# Mutating a nanobody against NrdI

The target is NrdI, the class Ib ribonucleoside-diphosphate reductase assembly flavoprotein from Bacillota.

Target sequence: MIKRRDENMLVVFYSETGNVATFVEKTGLETFEVVTGDETIDQPFVVVTPTTGDGEAPYELTLFLDEHKDYIRGVAASGDLAWGDSYGAAARVIAEEYDVPVIHVFELEGTDEDVTTFVDAVKAL

Starting nanobody, numbered sequentially: EVQLLESGGGLVQPGGSLRLSCAASGRTDSIRVMGWFRQAPGKGREFVATIYWKAGFSYYGDSVKGRFTISRDNSKNTAYLQMNSLRAEDTAVYYCAADLRLLSGGRPPGEWDYWGQGTQVTVSS

Folding the sequences together gives this model.
Amino acid sequence: MIKRRDENMLVVFYSETGNVATFVEKTGLETFEVVTGDETIDQPFVVVTPTTGDGEAPYELTLFLDEHKDYIRGVAASGDLAWGDSYGAAARVIAEEYDVPVIHVFELEGTDEDVTTFVDAVKAL
Amino acid sequence: EVQLLESGGGLVQPGGSLRLSCAASGRTDSIRVMGWFRQAPGKGREFVATIYWKAGFSYYGDSVKGRFTISRDNSKNTAYLQMNSLRAEDTAVYYCAADLRLLSGGRPPGEWDYWGQGTQVTVSS
Repeated sequence: MIKRRDENMLVVFYSETGNVATFVEKTGLETFEVVTGDETIDQPFVVVTPTTGDGEAPYELTLFLDEHKDYIRGVAASGDLAWGDSYGAAARVIAEEYDVPVIHVFELEGTDEDVTTFVDAVKAL
Repeated sequence: EVQLLESGGGLVQPGGSLRLSCAASGRTDSIRVMGWFRQAPGKGREFVATIYWKAGFSYYGDSVKGRFTISRDNSKNTAYLQMNSLRAEDTAVYYCAADLRLLSGGRPPGEWDYWGQGTQVTVSS
């Protein structure tokens, strides 16, 4: 099988403040936004999440993920290094709950290097 | 199918400490989140703290942040609430709650499926 350069994996995301939305747009991959949690898809994906206040994963996203367990291939999270132990915690929660790897954690909207690292990690799945 | 039993309540002076326990029994392998709520006389149930059972991350209500700590011991199927620097305003019945869904901390009490019977904490000089 020949992987398409930037379209062989769907990026599912939830965005609170726009940071995650900005990041996933930079990747050039196909994206799907979770808004309510009752959306449905029928293909494999990686998930990108914000980290809420105390490191909590967004509830709407976890509703969605519970209905799509067999499709989740990995998780990345946006965070803020000022949060210390809460930095990237949402990714670790999701990784533990769904038995998938944390593929990247980045600050706020992410740098160009974060985008490159994320896309490379997705291709290696 | 999940039963919860709180213990550790009592009478304590302001500035004192108490540790509450919540032992889970029944179908404990399906618990995804545990938490504590409290109810003062004439008021509704107020969110106190939650912990993601598998990952161990915890979240707190604003009124107790920095003073209370939730923890768990998976081998005993027990959650704990360490309450320090207690104030008269902390007087309440404390309820343990659990859910088989991955609820976000602070979701309304009506969304939680399993509850203990409560333990009284009284902070009085």

All structures and binding effects described here are computer predictions, not laboratory measurements.

## F57I

The binder's F57, in CDR2, rests against the target's helical residues A89, R92 and V93. What happens when isoleucine replaces the ring?

Predicted binding is stronger, and F57I enters the parent sequence, the best design so far. I57 keeps R92 and V93 but leaves A89, while binder L102 loses a backbone hydrogen bond to target T62. Lost contacts hardly explain a gain, though a compact, branched side chain may fit better.

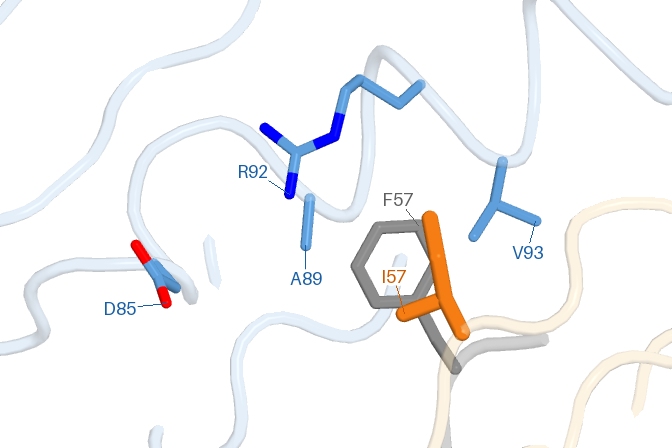
F57I near target D85, A89, R92 and V93, with the old side chain gray, the new one orange and target residues blue. Each close-up shows one of several predicted models, with close polar atoms joined by dashes; the text counts only contacts that most of the models share.

## S104A

In CDR3, binder S104 lies against target loop residue E56. Does its hydroxyl matter?

Computed binding goes down, so serine stays. Alanine only grazes E56, although binder K54 gains a hydrogen bond to the backbone of target E97. A polar group probably suits this acidic neighbor better than a bare methyl.

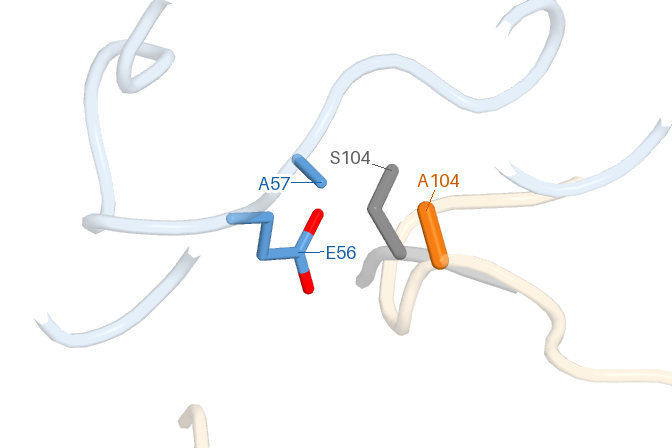
S104A beside target E56 and A57.

## I57M

Binder I57 touches target R92 and V93. How does the longer, unbranched methionine compare?

It is predicted to weaken binding and is dropped. M57 reaches target A89 as well, so touching more of the helix is not enough. Its flexible chain may cost more to hold in place.

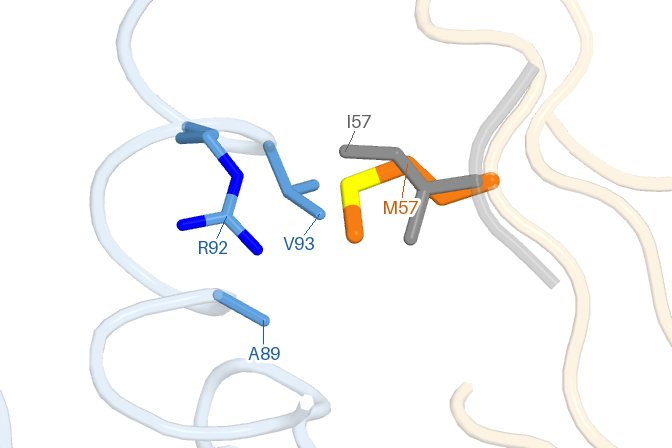
I57M with target A89, R92 and V93.

## R101Y

Binder R101, in CDR3, only brushes target Y59. Can tyrosine take its place?

Predicted binding is far weaker, and the parent sequence stands. The model finds no reliable way to seat this variant. So faint an original contact does not explain that, but arginine might support the loop's shape or complement the acidic target.

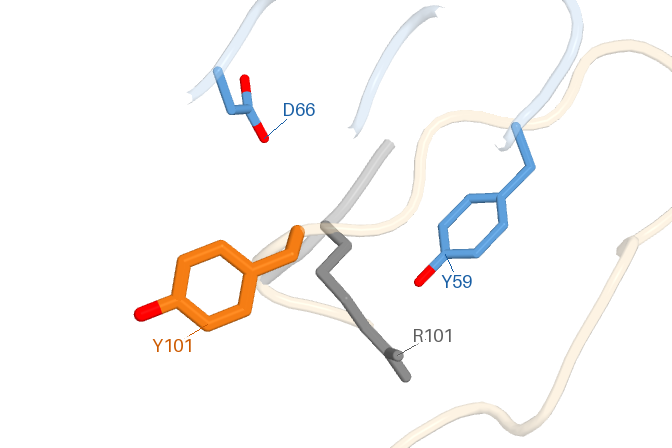
R101Y, laid onto the parent sequence's pose, near target Y59 and D66.

## S104K

Binder S104 sits against the negatively charged target E56. What would a positive lysine do here?

The mutation is expected to hurt badly and is discarded. No dependable bound arrangement emerges. Lysine may simply be too long for this spot, whatever its charge offers.

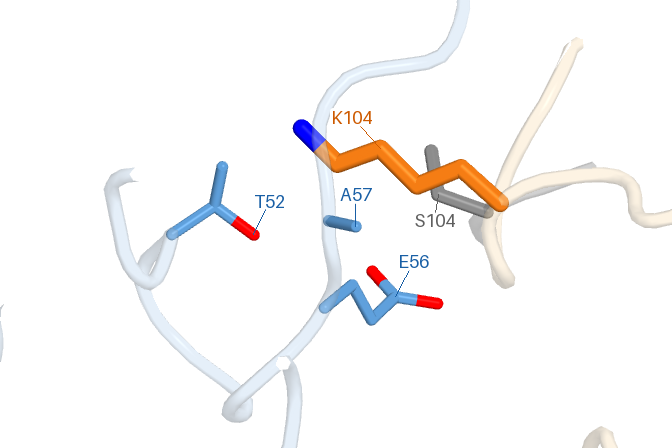
S104K near target T52, E56 and A57.

## Y52I

Binder Y52, in CDR2, leans on target V93. Can isoleucine serve against this nonpolar partner?

The variant is less likely to bind, by the model, so tyrosine remains. I52 still meets V93, binder L102 joins it, and binder S104 gains a hydrogen bond to target A57's backbone. However, binder A55 leaves V93, and binder K54 loses its hydrogen bond to target E96's backbone. The ring may help position CDR2.

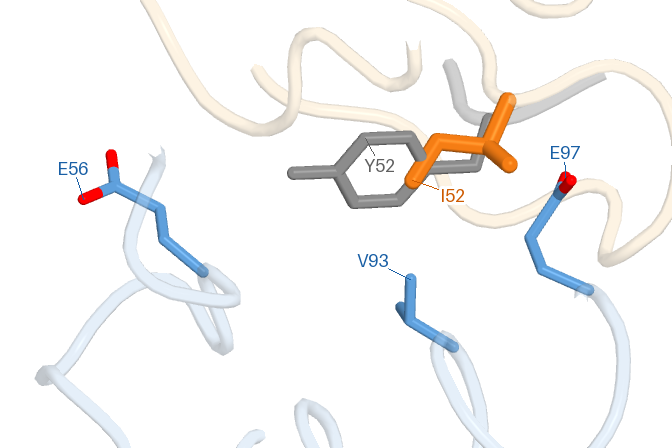
Y52I among target E56, V93 and E97.

## L102K

Binder L102, in CDR3, nestles against target T62, E97 and Y98. With a glutamate nearby, how does lysine fare?

Computed binding falls sharply, and leucine is retained. The model cannot place the variant with confidence. Leucine probably fills a snug, partly nonpolar site where a charge would be costly to bury.

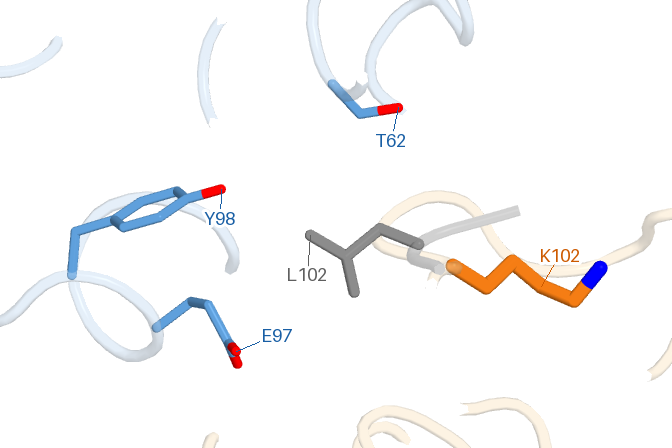
L102K with target T62, E97 and Y98.

## R107W

Binder R107, also in CDR3, lies along target Y59. What comes of offering that ring a tryptophan?

Predicted binding is weaker, and the mutation is set aside. W107 still contacts Y59, but binder A55 slips off target V93. Arginine's positive charge may suit the aromatic ring and acidic surroundings better.

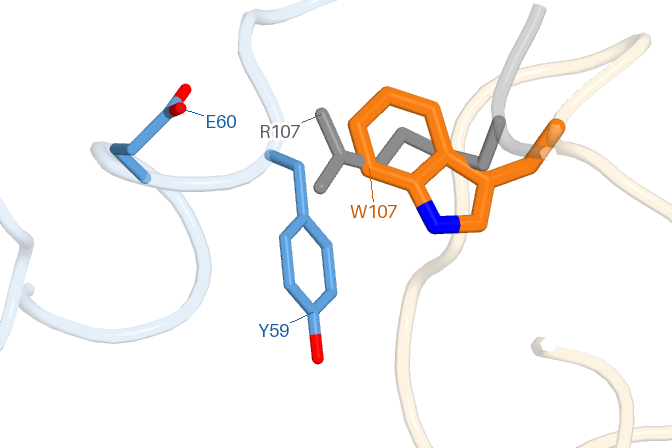
R107W beside target Y59 and E60.

## R101S

Binder R101 makes only glancing contact with target Y59. Is a small, polar serine enough?

This change is predicted to weaken binding greatly, so arginine stays. As with tyrosine, no convincing complex forms. Since both small and large replacements fare poorly, arginine itself seems to matter, in a way its contacts do not reveal.

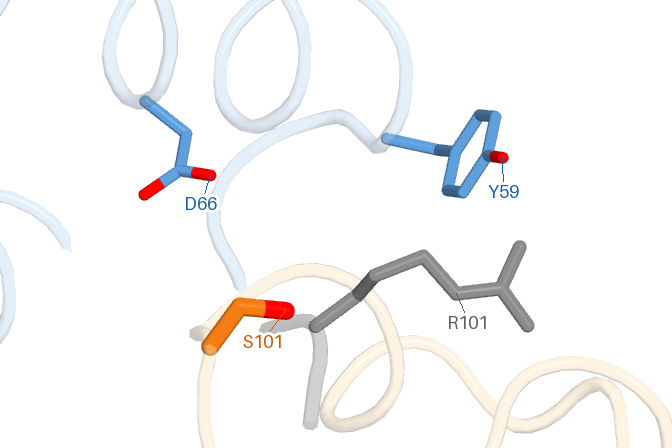
R101S near target Y59 and D66.

## I57F+L102F

Binder I57 touches target R92 and V93, while binder L102 touches target T62, E97 and Y98. What if both become phenylalanine?

The pair is much less likely to bind, by the model, and neither mutation is kept. Its placement on the target is uncertain. The starting design docked with F57 and differs from this variant only by L102F, suggesting that a ring crowds position 102.

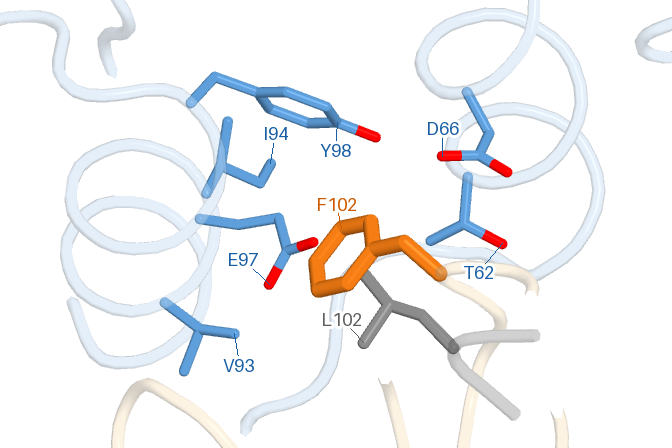
L102F amid target T62, D66, V93, I94, E97 and Y98.

## I57V+S104N

Binder I57 contacts target R92 and V93, and binder S104 contacts target E56. How does shortening the first while giving the second an amide play out?

Computed binding goes up, and both mutations join the parent sequence. V57 touches target A89 and V93. N104 stays against E56 and hydrogen-bonds to target A57's backbone. That bond is a plausible benefit, but this step cannot separate the two contributions.

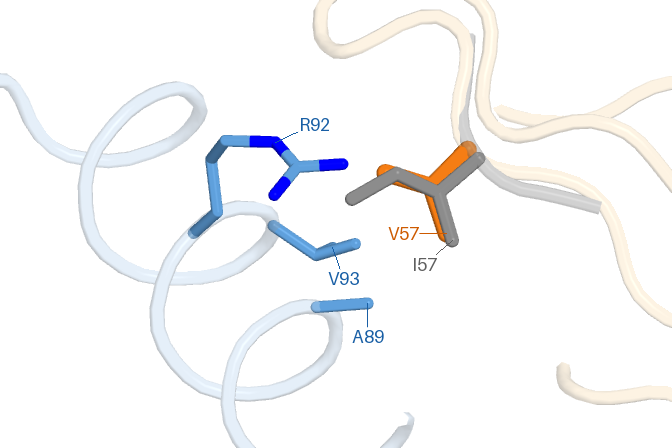
I57V with target A89, R92 and V93.

## Y59H

The binder's own Y59, in CDR2, covers target loop residues D54, G55 and E56 and hydrogen-bonds to G55's backbone. Can histidine do the same job?

Predicted binding drops steeply, so the parent sequence is unchanged. The model settles on no trustworthy position for the variant. Histidine's shorter side chain probably cannot both cover the loop and reach its backbone.

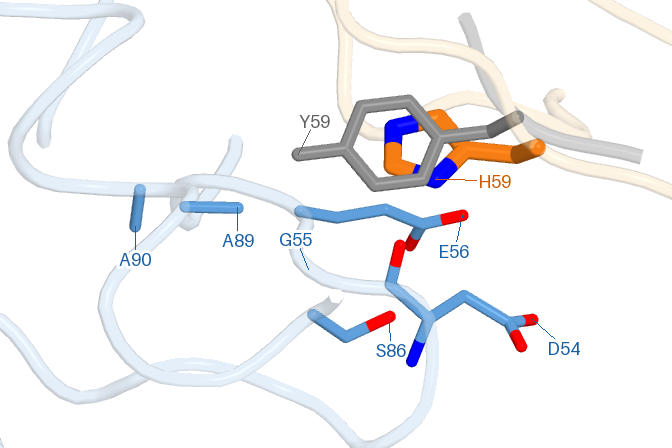
Y59H near target D54, G55, E56, S86, A89 and A90.

## G105S

Binder G105, in CDR3, hydrogen-bonds to target E56 through its backbone. What follows from giving it a side chain?

Serine is predicted to strengthen binding and is carried forward. The backbone bond survives, and the new hydroxyl also bonds to E56. Serine likely helps by holding the carboxylate more firmly while adding little bulk.

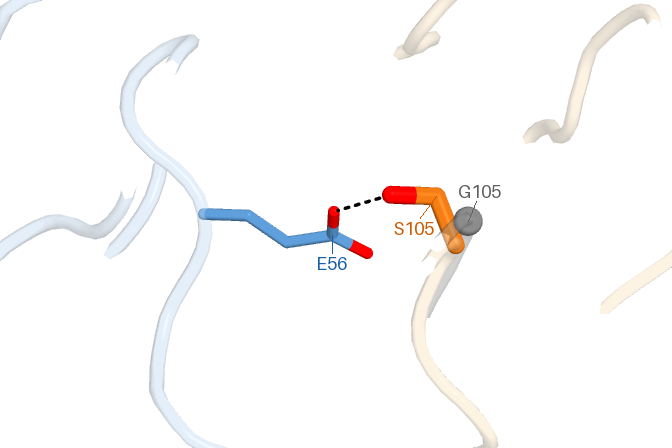
G105S beside target E56.

## V57I

In the current parent sequence, binder V57 touches only target V93. Does returning to isoleucine make a difference?

Computed binding is about the same, and valine stays. I57 adds target A89 and R92, while binder K54 loses contact with target E96. Either branched residue seems adequate, which suggests that S104N supplied the gain when paired with I57V.

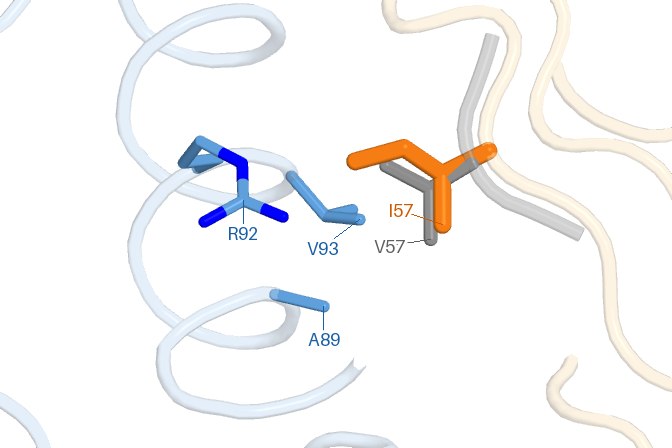
V57I with target A89, R92 and V93.

## L100D

Binder L100, in CDR3, has no lasting contact with the target. What does a negative charge do here?

Predicted binding hardly moves, and the mutation is not adopted. D100 also stays clear of the target. Binder L102 gains target Y98, while binder Y52 loses a contact it had with target E56. This position probably lies too far from the interface to matter much.

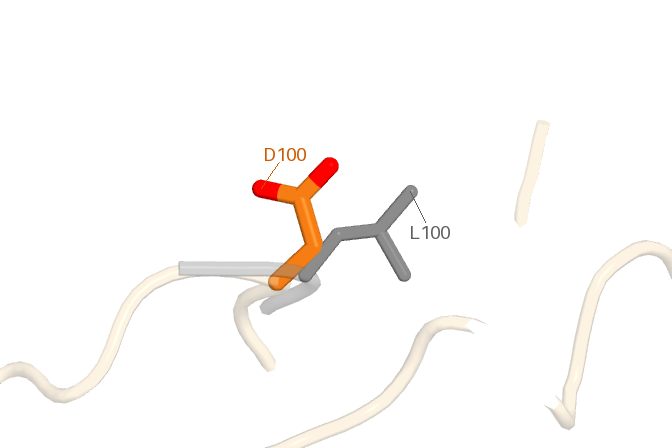
L100D, with no target residue close enough to draw.

## S105K

Binder S105 hydrogen-bonds to target E56 through both backbone and side chain. How does this acidic loop receive a lysine?

The swap is expected to hurt severely, so serine is kept. K105 forms a salt bridge with target D54, lies against E56 and preserves the backbone bond. Yet the hydroxyl's bond is gone, and binder Y52 loses E56. An exposed, flexible salt bridge apparently cannot replace that close fit.

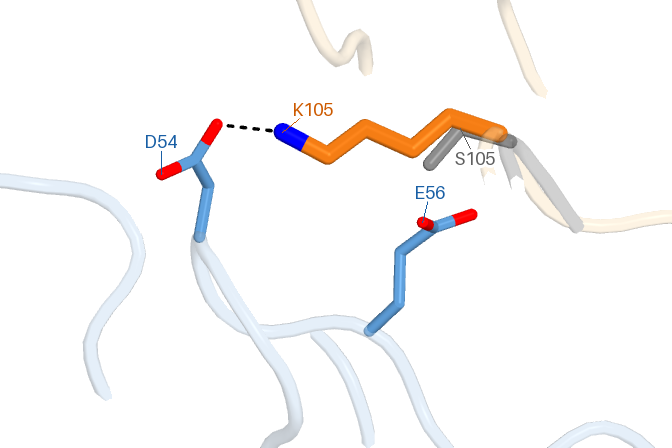
S105K with target D54 and E56.

## Y59R+L103I

Binder Y59 spans target D54, G55 and E56, bonding to G55's backbone, while binder L103 in CDR3 rests on target Y59. What do arginine and isoleucine bring?

Together they make predicted binding much weaker, and both are dropped. R59 touches D54 and E56 but loses G55 and its hydrogen bond, while I103 makes no sustained target contact. Either loss could be responsible, though the first echoes the histidine result.

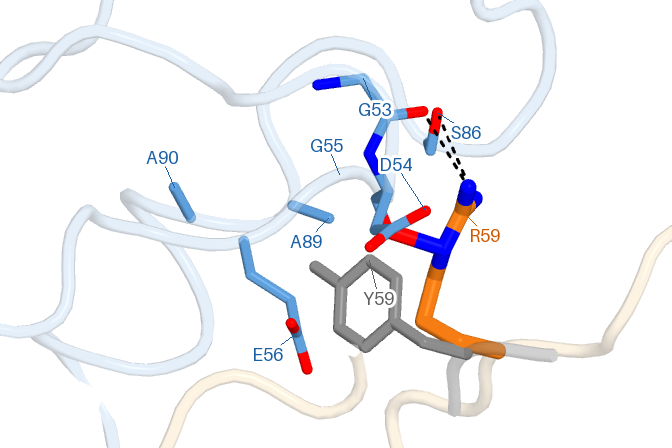
Y59R near target G53, D54, G55, E56, S86, A89 and A90.

## The resulting design

The best design carries F57V+S104N+G105S. Its predicted binding is far stronger than the starting nanobody's, with moderate confidence in the modelled interface.

Final sequence: EVQLLESGGGLVQPGGSLRLSCAASGRTDSIRVMGWFRQAPGKGREFVATIYWKAGVSYYGDSVKGRFTISRDNSKNTAYLQMNSLRAEDTAVYYCAADLRLLNSGRPPGEWDYWGQGTQVTVSS

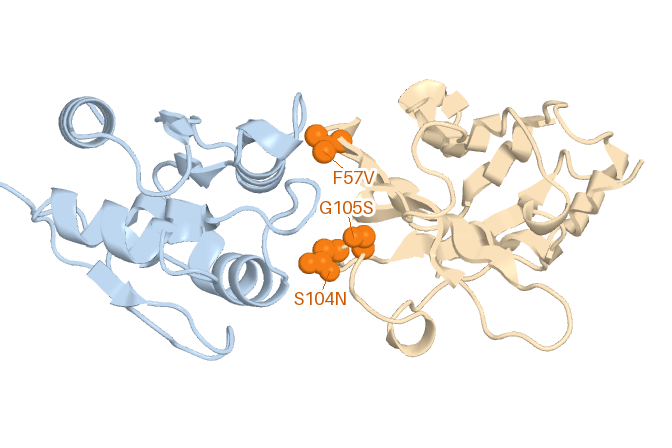
The final complex, with the target pale blue, the binder pale orange and side chains that differ from the start as orange spheres.

## What this target wants from a binder

Along the target loop from D54 to A57, the predictions favor short, well-placed hydrogen-bonding groups. Binder N104 bonds to target A57's backbone, and binder S105 and Y52 bond to target E56. Binder Y59 covers the loop and bonds to target G55's backbone, and both variants lacking that tyrosine fare poorly.

Against the target helices, the predictions favor nonpolar side chains of the right size: valine or isoleucine at binder 57 and tyrosine at binder 52 against target V93, and leucine at binder 102 against target T62 and E97. Binder L103 and R107 rest on target Y59, and R101 appears important despite its slight contact. Salt bridges from binder R32 to target D66 and E97, and from binder K65 to target D54, persist but were never tested by mutation.

The predictions argue against lysine at binder 102, 104 or 105, despite the nearby acids, and against new aromatic rings at 101, 102 or 107. On this surface, close fit appears to count for more than added charge or extra contact.